# Reading a minibinder interface, swap by swap

The target is a YbjN domain-containing protein from an unclassified Streptomyces.

Target sequence: MATFSDTWRQLLHDYAREKDYRYQVSGDTRLLQFSVDNPGRDSVTLLVADIGEMVHFSMTDSGFIPKDKVPLAVAAVNQYNQEHLLPKAYVYENDSGQSDLHGGWTLPGVLEVTPAQFSEIMDWALSVCLELFDWLHEHYGL

Starting binder: SNEILDDDDPLGRILFAVVSNLDRFRDGDDVDFDALYEEILEEFEDDPDVTEEQIRTQVGIVESLIEAANRLRQ

Backbone model:
Amino acid sequence: MATFSDTWRQLLHDYAREKDYRYQVSGDTRLLQFSVDNPGRDSVTLLVADIGEMVHFSMTDSGFIPKDKVPLAVAAVNQYNQEHLLPKAYVYENDSGQSDLHGGWTLPGVLEVTPAQFSEIMDWALSVCLELFDWLHEHYGL
Amino acid sequence: SNEILDDDDPLGRILFAVVSNLDRFRDGDDVDFDALYEEILEEFEDDPDVTEEQIRTQVGIVESLIEAANRLRQ
Repeated sequence: MATFSDTWRQLLHDYAREKDYRYQVSGDTRLLQFSVDNPGRDSVTLLVADIGEMVHFSMTDSGFIPKDKVPLAVAAVNQYNQEHLLPKAYVYENDSGQSDLHGGWTLPGVLEVTPAQFSEIMDWALSVCLELFDWLHEHYGL
Repeated sequence: SNEILDDDDPLGRILFAVVSNLDRFRDGDDVDFDALYEEILEEFEDDPDVTEEQIRTQVGIVESLIEAANRLRQ
């Protein structure tokens, strides 16, 4: 029986087609982008990648944190992590010096995941990441 | 409501262009995001619905996601 390491790309492809989500592929990189109906956000972007024995989901919102708000954002995600089990909330500064908010989630590649299970995992993972971003906006203006 | 960006939406068109060009600027695990940014600027230079800020944001988002994932690779 095929493991998630072997099947996640096809599962993601089928999920995106079923939901009519825009799905972009480059090598081992898979991206989806969604429009959202939130103040201060036009879209969220999801990357899914094999990171060595794990498949990682990482979502970020539509923009970058103003430099003067970065310390606030770091404190806010720390508070969120203390009060919520999921997702992994963090601020990431890229090599270009831009910082953004991330919600992350991983699954072991050794799992055997059905299309129905994948769809439920995806729906739930997207929901908890959107809840994180909404919470940060509501409580901290982020 | 959450829905997929369509082909006429500037953000969707920019994202498609960024991802479609990634491999041209890839060297091993690294991507030359500055060169990629310049390529995307050129592609959209005459498009009145696309701003340089939108391009910089979309390239930066892809950069952040790829870099963060690369830091987790085992």

All structures and binding effects here are computed predictions, not experimental findings.

## 1. L11F and E67V

If we swap L11F and E67V into the binder, does it hold the target differently?

Prediction: Yes, its hold weakens. F11 meets the target's Q33 and S43 more fully than leucine does. On helix 3, however, V67 gives up glutamate's contact with target N94 and its hydrogen bonds to Y92 and the D95 backbone. Those bonds may matter, but neither swap is isolated. The starting design remains the baseline.

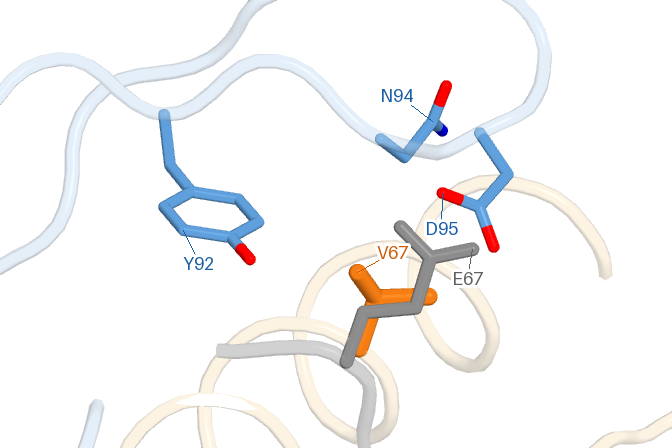
E67V beside target Y92, N94 and D95, with the old side chain gray, the new one orange and target residues blue. The close-ups each come from a single predicted structure, whose polar contacts are dashed; the discussion ignores those that don't recur across predictions.

## 2. R71I and L72T

After R71I and L72T, does the binder attach better?

Prediction: No, it attaches less well. I71 still touches target Y92 but cannot hydrogen-bond to it as arginine does. The smaller T72 only grazes target I51 and H56, where leucine fits snugly. Either loss could be responsible, and both swaps are dropped.

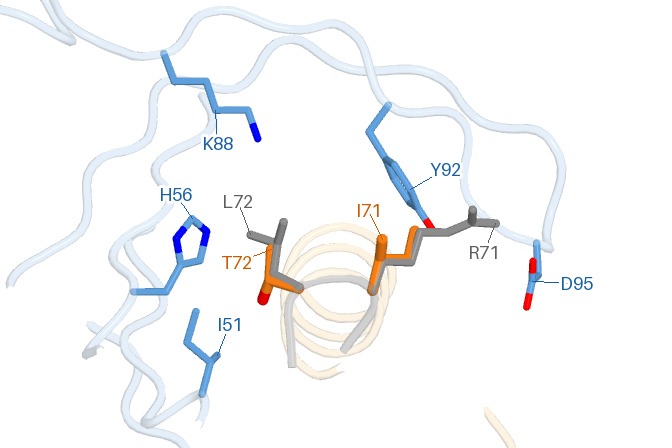
R71I and L72T near target I51, H56 and Y92.

## 3. L5M and L15F

What happens to binding with L5M and L15F?

Prediction: It likely goes up. On helix 1, L15 rests against target Q33, whereas F15 spreads across R22, Q24, L31, L32, Q33 and T45. A broad ring plausibly covers these strands better. M5, in a loop, makes no lasting contact, so F15 is the likelier cause, though it is not tested alone. Both swaps enter the baseline.

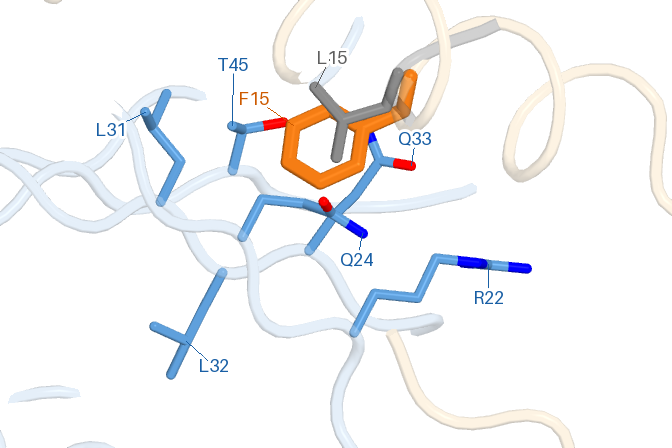
L15F among target R22, Q24, L31, L32, Q33 and T45.

## 4. E67K and R71M

Do E67K and R71M change the binder's hold?

Prediction: Yes, it loosens. K67 replaces a like-charge encounter with target D95 by a salt bridge, but both positions lose their hydrogen bonds to target Y92. The bond to the D95 backbone goes too, as do binder E63's bonds to target S96. Matching charges apparently cannot offset these losses, and the baseline stands.

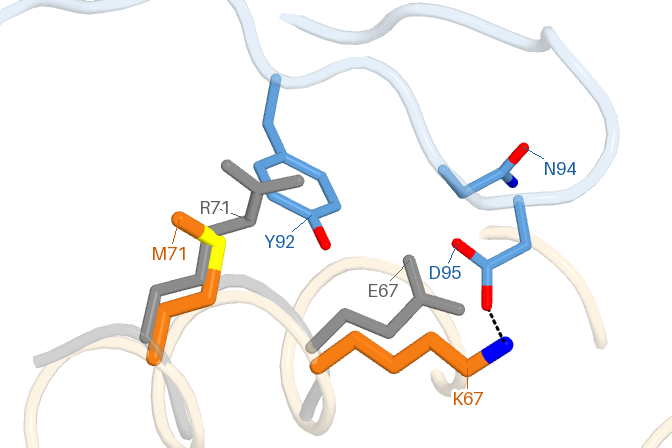
E67K and R71M beside target Y92, N94 and D95.

## 5. A68S

Does the A68S variant attach better than the baseline?

Prediction: No, about as before. Serine on helix 3 sits against target Y92 just as alanine does. Its hydroxyl seems to fit without adding anything useful, so alanine stays.

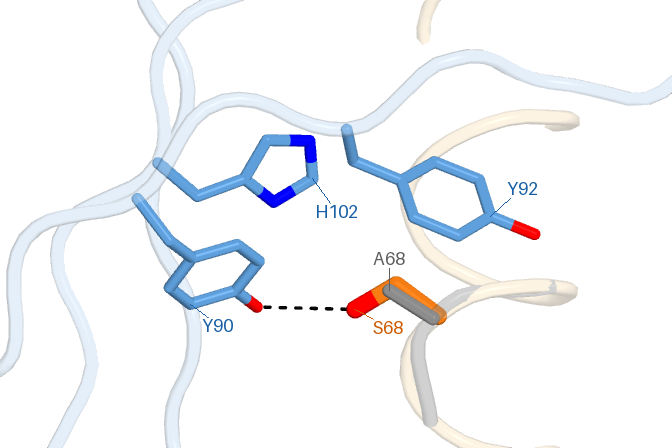
A68S near target Y90, Y92 and H102.

## 6. R26E

What does R26E do to binding?

Prediction: It likely stays put. This binder loop residue hydrogen-bonds to target S26 as either arginine or glutamate. A serine hydroxyl can donate or accept a bond, which may explain why reversing the charge is tolerated. The swap is not kept.

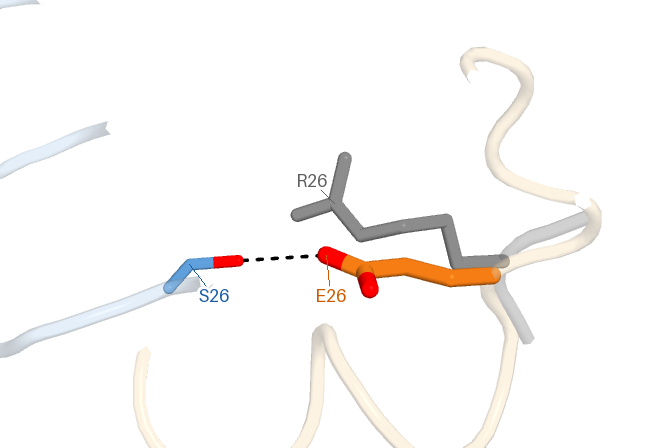
R26E beside target S26.

## 7. E63M

If we swap in E63M, does the binder hold on differently?

Prediction: Not really. Methionine on helix 3 loses glutamate's hydrogen bonds to target S96, while lying against both N94 and S96. Those bonds appear dispensable, and the baseline is unchanged.

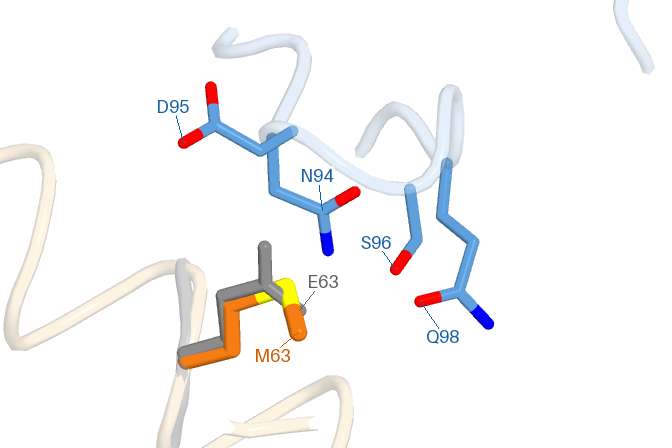
E63M near target N94, D95 and S96.

## 8. L11T and E63Y

With L11T and E63Y, does the binder attach better?

Prediction: No, much the same. T11, like leucine, only skims the target around Q33 and D42. Y63 keeps contact with target N94 but loses the S96 bonds, again suggesting that they are optional. Neither swap is kept.

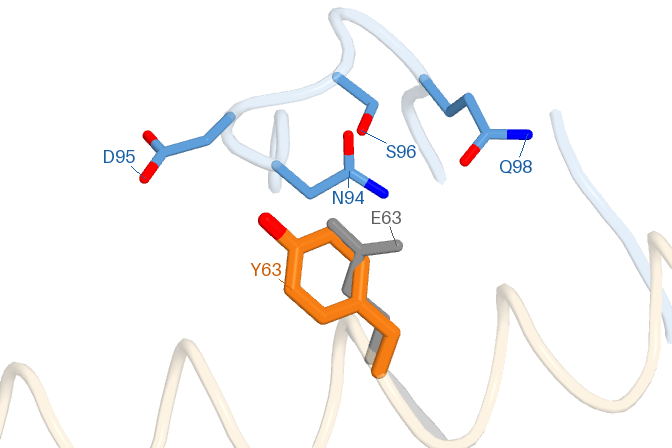
E63Y near target N94, D95 and S96.

## 9. I61K and E67S

How does binding respond to I61K and E67S?

Prediction: It likely holds steady. I61 on helix 3 nestles against target T45, S62 and F64. Lysine leaves T45 but gains salt bridges to D61 and D100, and hydrogen bonds to T60 and nearby backbone. S67 keeps the bond to target Y92 while losing N94 and D95. Gains and losses may cancel, or the cost of stripping water from lysine may absorb its benefit. The baseline stands.

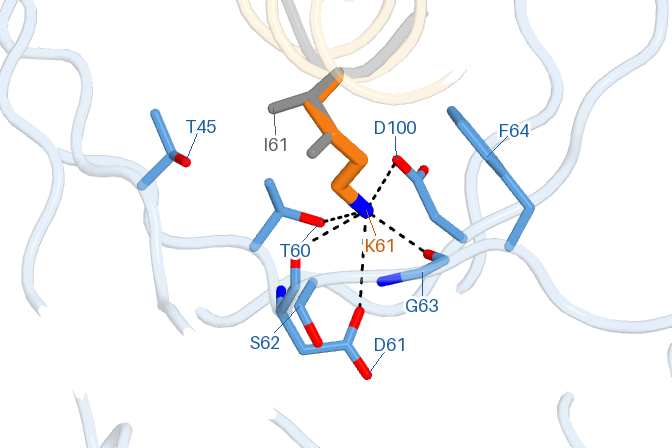
I61K among target T45, T60, D61, S62, F64 and D100.

## 10. G60A

Does G60A alter the binder's grip?

Prediction: Not appreciably. Alanine's methyl group on helix 3 reaches target F64, which glycine hardly touches. Elsewhere, binder L22 and D23 lose contact with target S26, perhaps offsetting a small gain. Glycine stays.

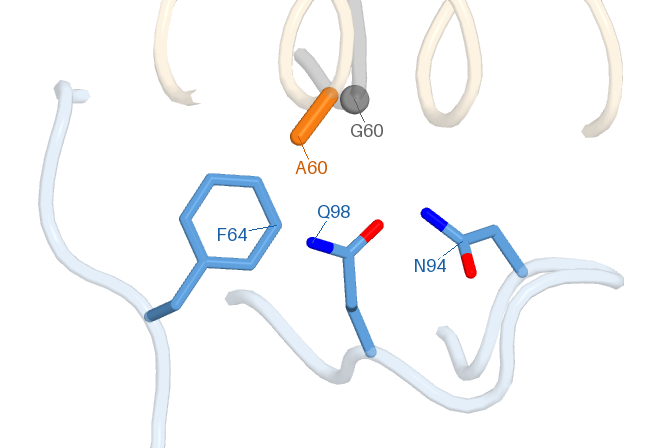
G60A near target F64, N94 and Q98.

## 11. E67Q

After E67Q, does the binder attach better?

Prediction: No, about as before. Glutamine removes the negative charge beside target D95 and loses the hydrogen bond to Y92. It retains the D95 backbone bond and contact with Y92 and N94. Neither the charge nor the Y92 bond therefore seems essential, although their effects could cancel. Glutamate stays.

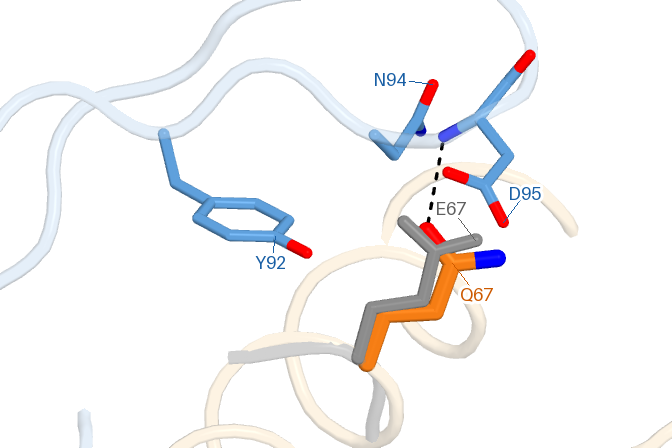
E67Q beside target Y92, N94 and D95.

## 12. R56L and E67F

What happens to binding with R56L and E67F?

Prediction: It likely goes down. L56 on helix 3 loses only a glancing contact with target Q98. F67 touches target Y92 and D95 but forms no hydrogen bonds, and binder R71 loses its bond to Y92. Both swaps are dropped.

Valine, lysine and phenylalanine at 67 all lose both of glutamate's hydrogen bonds, whereas serine and glutamine each keep one. Retaining one may matter, though every weaker variant also carries a second swap.

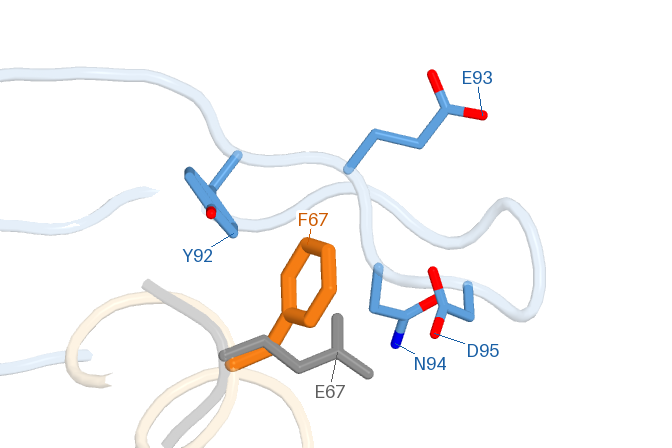
E67F beside target Y92, N94 and D95.

## 13. A68T

If we swap in A68T, is the hold any different?

Prediction: Not really. Threonine leans on target Y92 as alanine does. There seems to be room for a small branched side chain but no reward for it, so alanine remains.

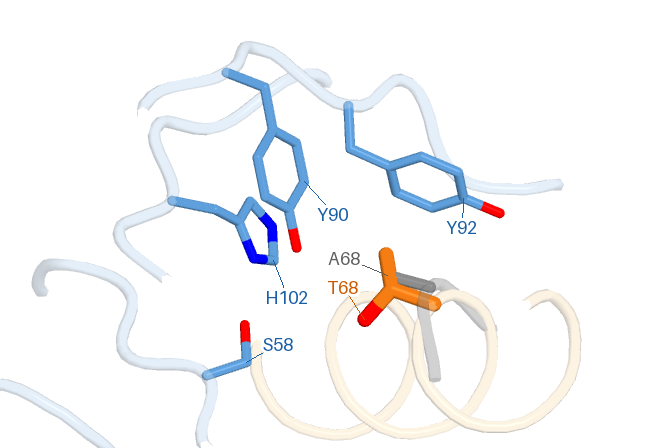
A68T near target S58, Y90, Y92 and H102.

## 14. R56Y

Does the R56Y variant attach better?

Prediction: No, about the same. Tyrosine settles against target Q98, which arginine only brushes, and binder N2 gains a backbone hydrogen bond to target Y21. The added contacts do not explain the flat result, and the swap is not kept.

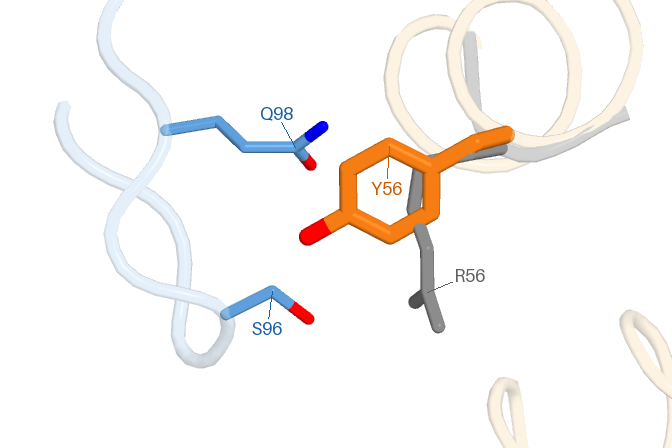
R56Y near target S96 and Q98.

## 15. L22I

What does L22I do to binding?

Prediction: It likely stays put. Isoleucine on helix 1 makes less contact with target S26. Binder D23 loses its hydrogen bond to S26, and binder D7 its salt bridge to target R22. These contacts seem to contribute little, and leucine stays.

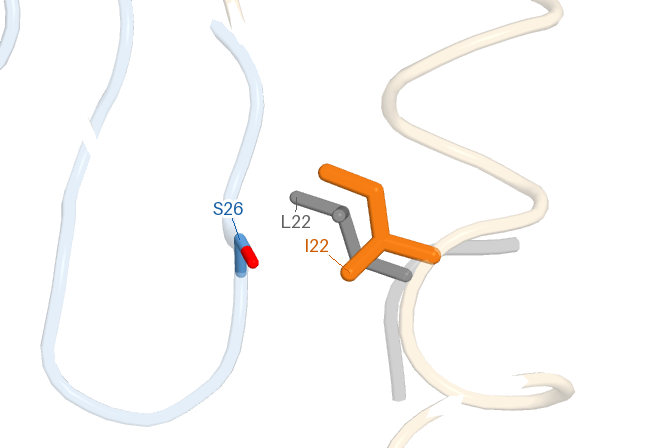
L22I beside target S26.

## 16. A69L

Does A69L change how the binder holds the target?

Prediction: Yes, it holds on better. Alanine on helix 3 scarcely reaches target L47 and I51, while leucine fits against both and against A49. Binder L65 also gains contact with target M59, although L22 and D23 let go of S26. This single swap probably helps by filling space over a hydrophobic patch, and it joins the baseline.

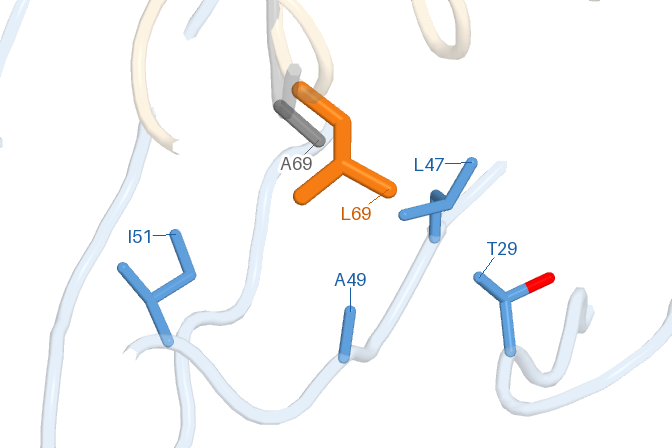
A69L among target T29, L47, A49 and I51.

## 17. D29Y and A68S

With D29Y and A68S, does the binder attach better than the new baseline?

Prediction: No, about as well. Binder loop position 29 stays clear of the target with either side chain. S68 trades contact with target Y92 for a hydrogen bond to Y90, apparently an even exchange. Neither swap is kept.

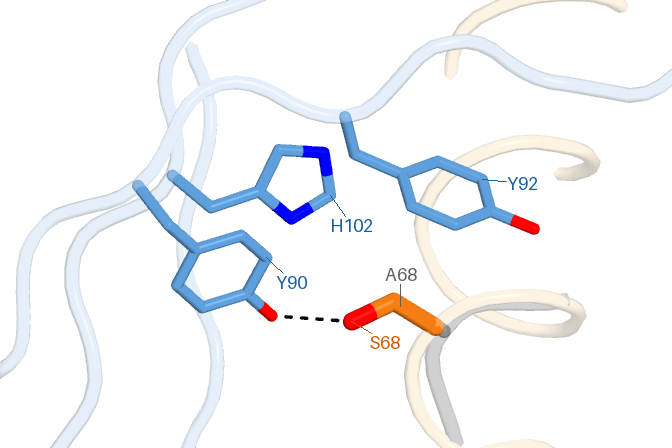
A68S near target Y90, Y92 and H102.

## 18. D6S and T57N

How does binding respond to D6S and T57N?

Prediction: It likely stays level. Binder loop position 6 has no persistent target contact before or after. On helix 3, N57 replaces threonine's contact with target S62 by a hydrogen bond to its backbone, which may merely substitute for one to water. The baseline stands.

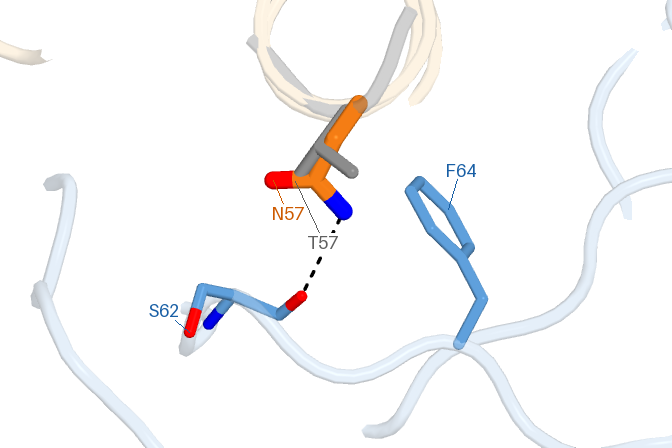
T57N near target S62 and F64.

## What this target wants

The best design carries L5M, L15F and A69L. Its predicted binding is far better than the starting design's, and its interface is modelled with confidence.

Final binder: SNEIMDDDDPLGRIFFAVVSNLDRFRDGDDVDFDALYEEILEEFEDDPDVTEEQIRTQVGIVESLIEALNRLRQ

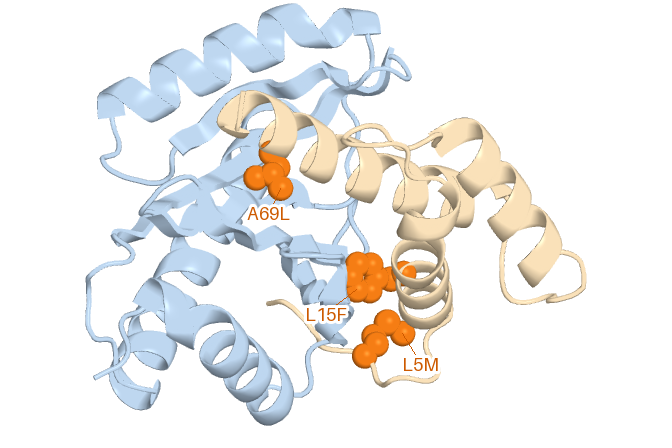
The final complex, with the target pale blue, the binder pale orange and side chains that differ from the start as orange spheres.

The predictions favor substantial hydrophobic side chains over the target's strands. On binder helix 1, that means an aromatic ring at 15, spanning target R22, Q24, L31, Q33 and T45, with F16 and V19 alongside. On helix 3, it means leucine at 69 against target L47, A49 and I51, the best isolated gain. Binder L65 covers target T45, L47 and S58 to T60, while I61 and L72 flank this hydrophobic stretch.

Around target Y92 and D95, the predictions favor a hydrogen-bonding residue at binder position 67 and tolerate alanine, serine or threonine at 68. Keeping R71 and L72 is prudent, although the evidence comes from paired swaps and R71 touches Y92 without a hydrogen bond in the final model. Binder positions 26 and 63 accept quite different side chains.

The swaps to avoid are those that strip position 67 of its hydrogen bonds or shrink L72, with the same caution about pairs. Extra salt bridges and hydrogen bonds bring no predicted gain in these variants; the improvements accompany fuller hydrophobic contact.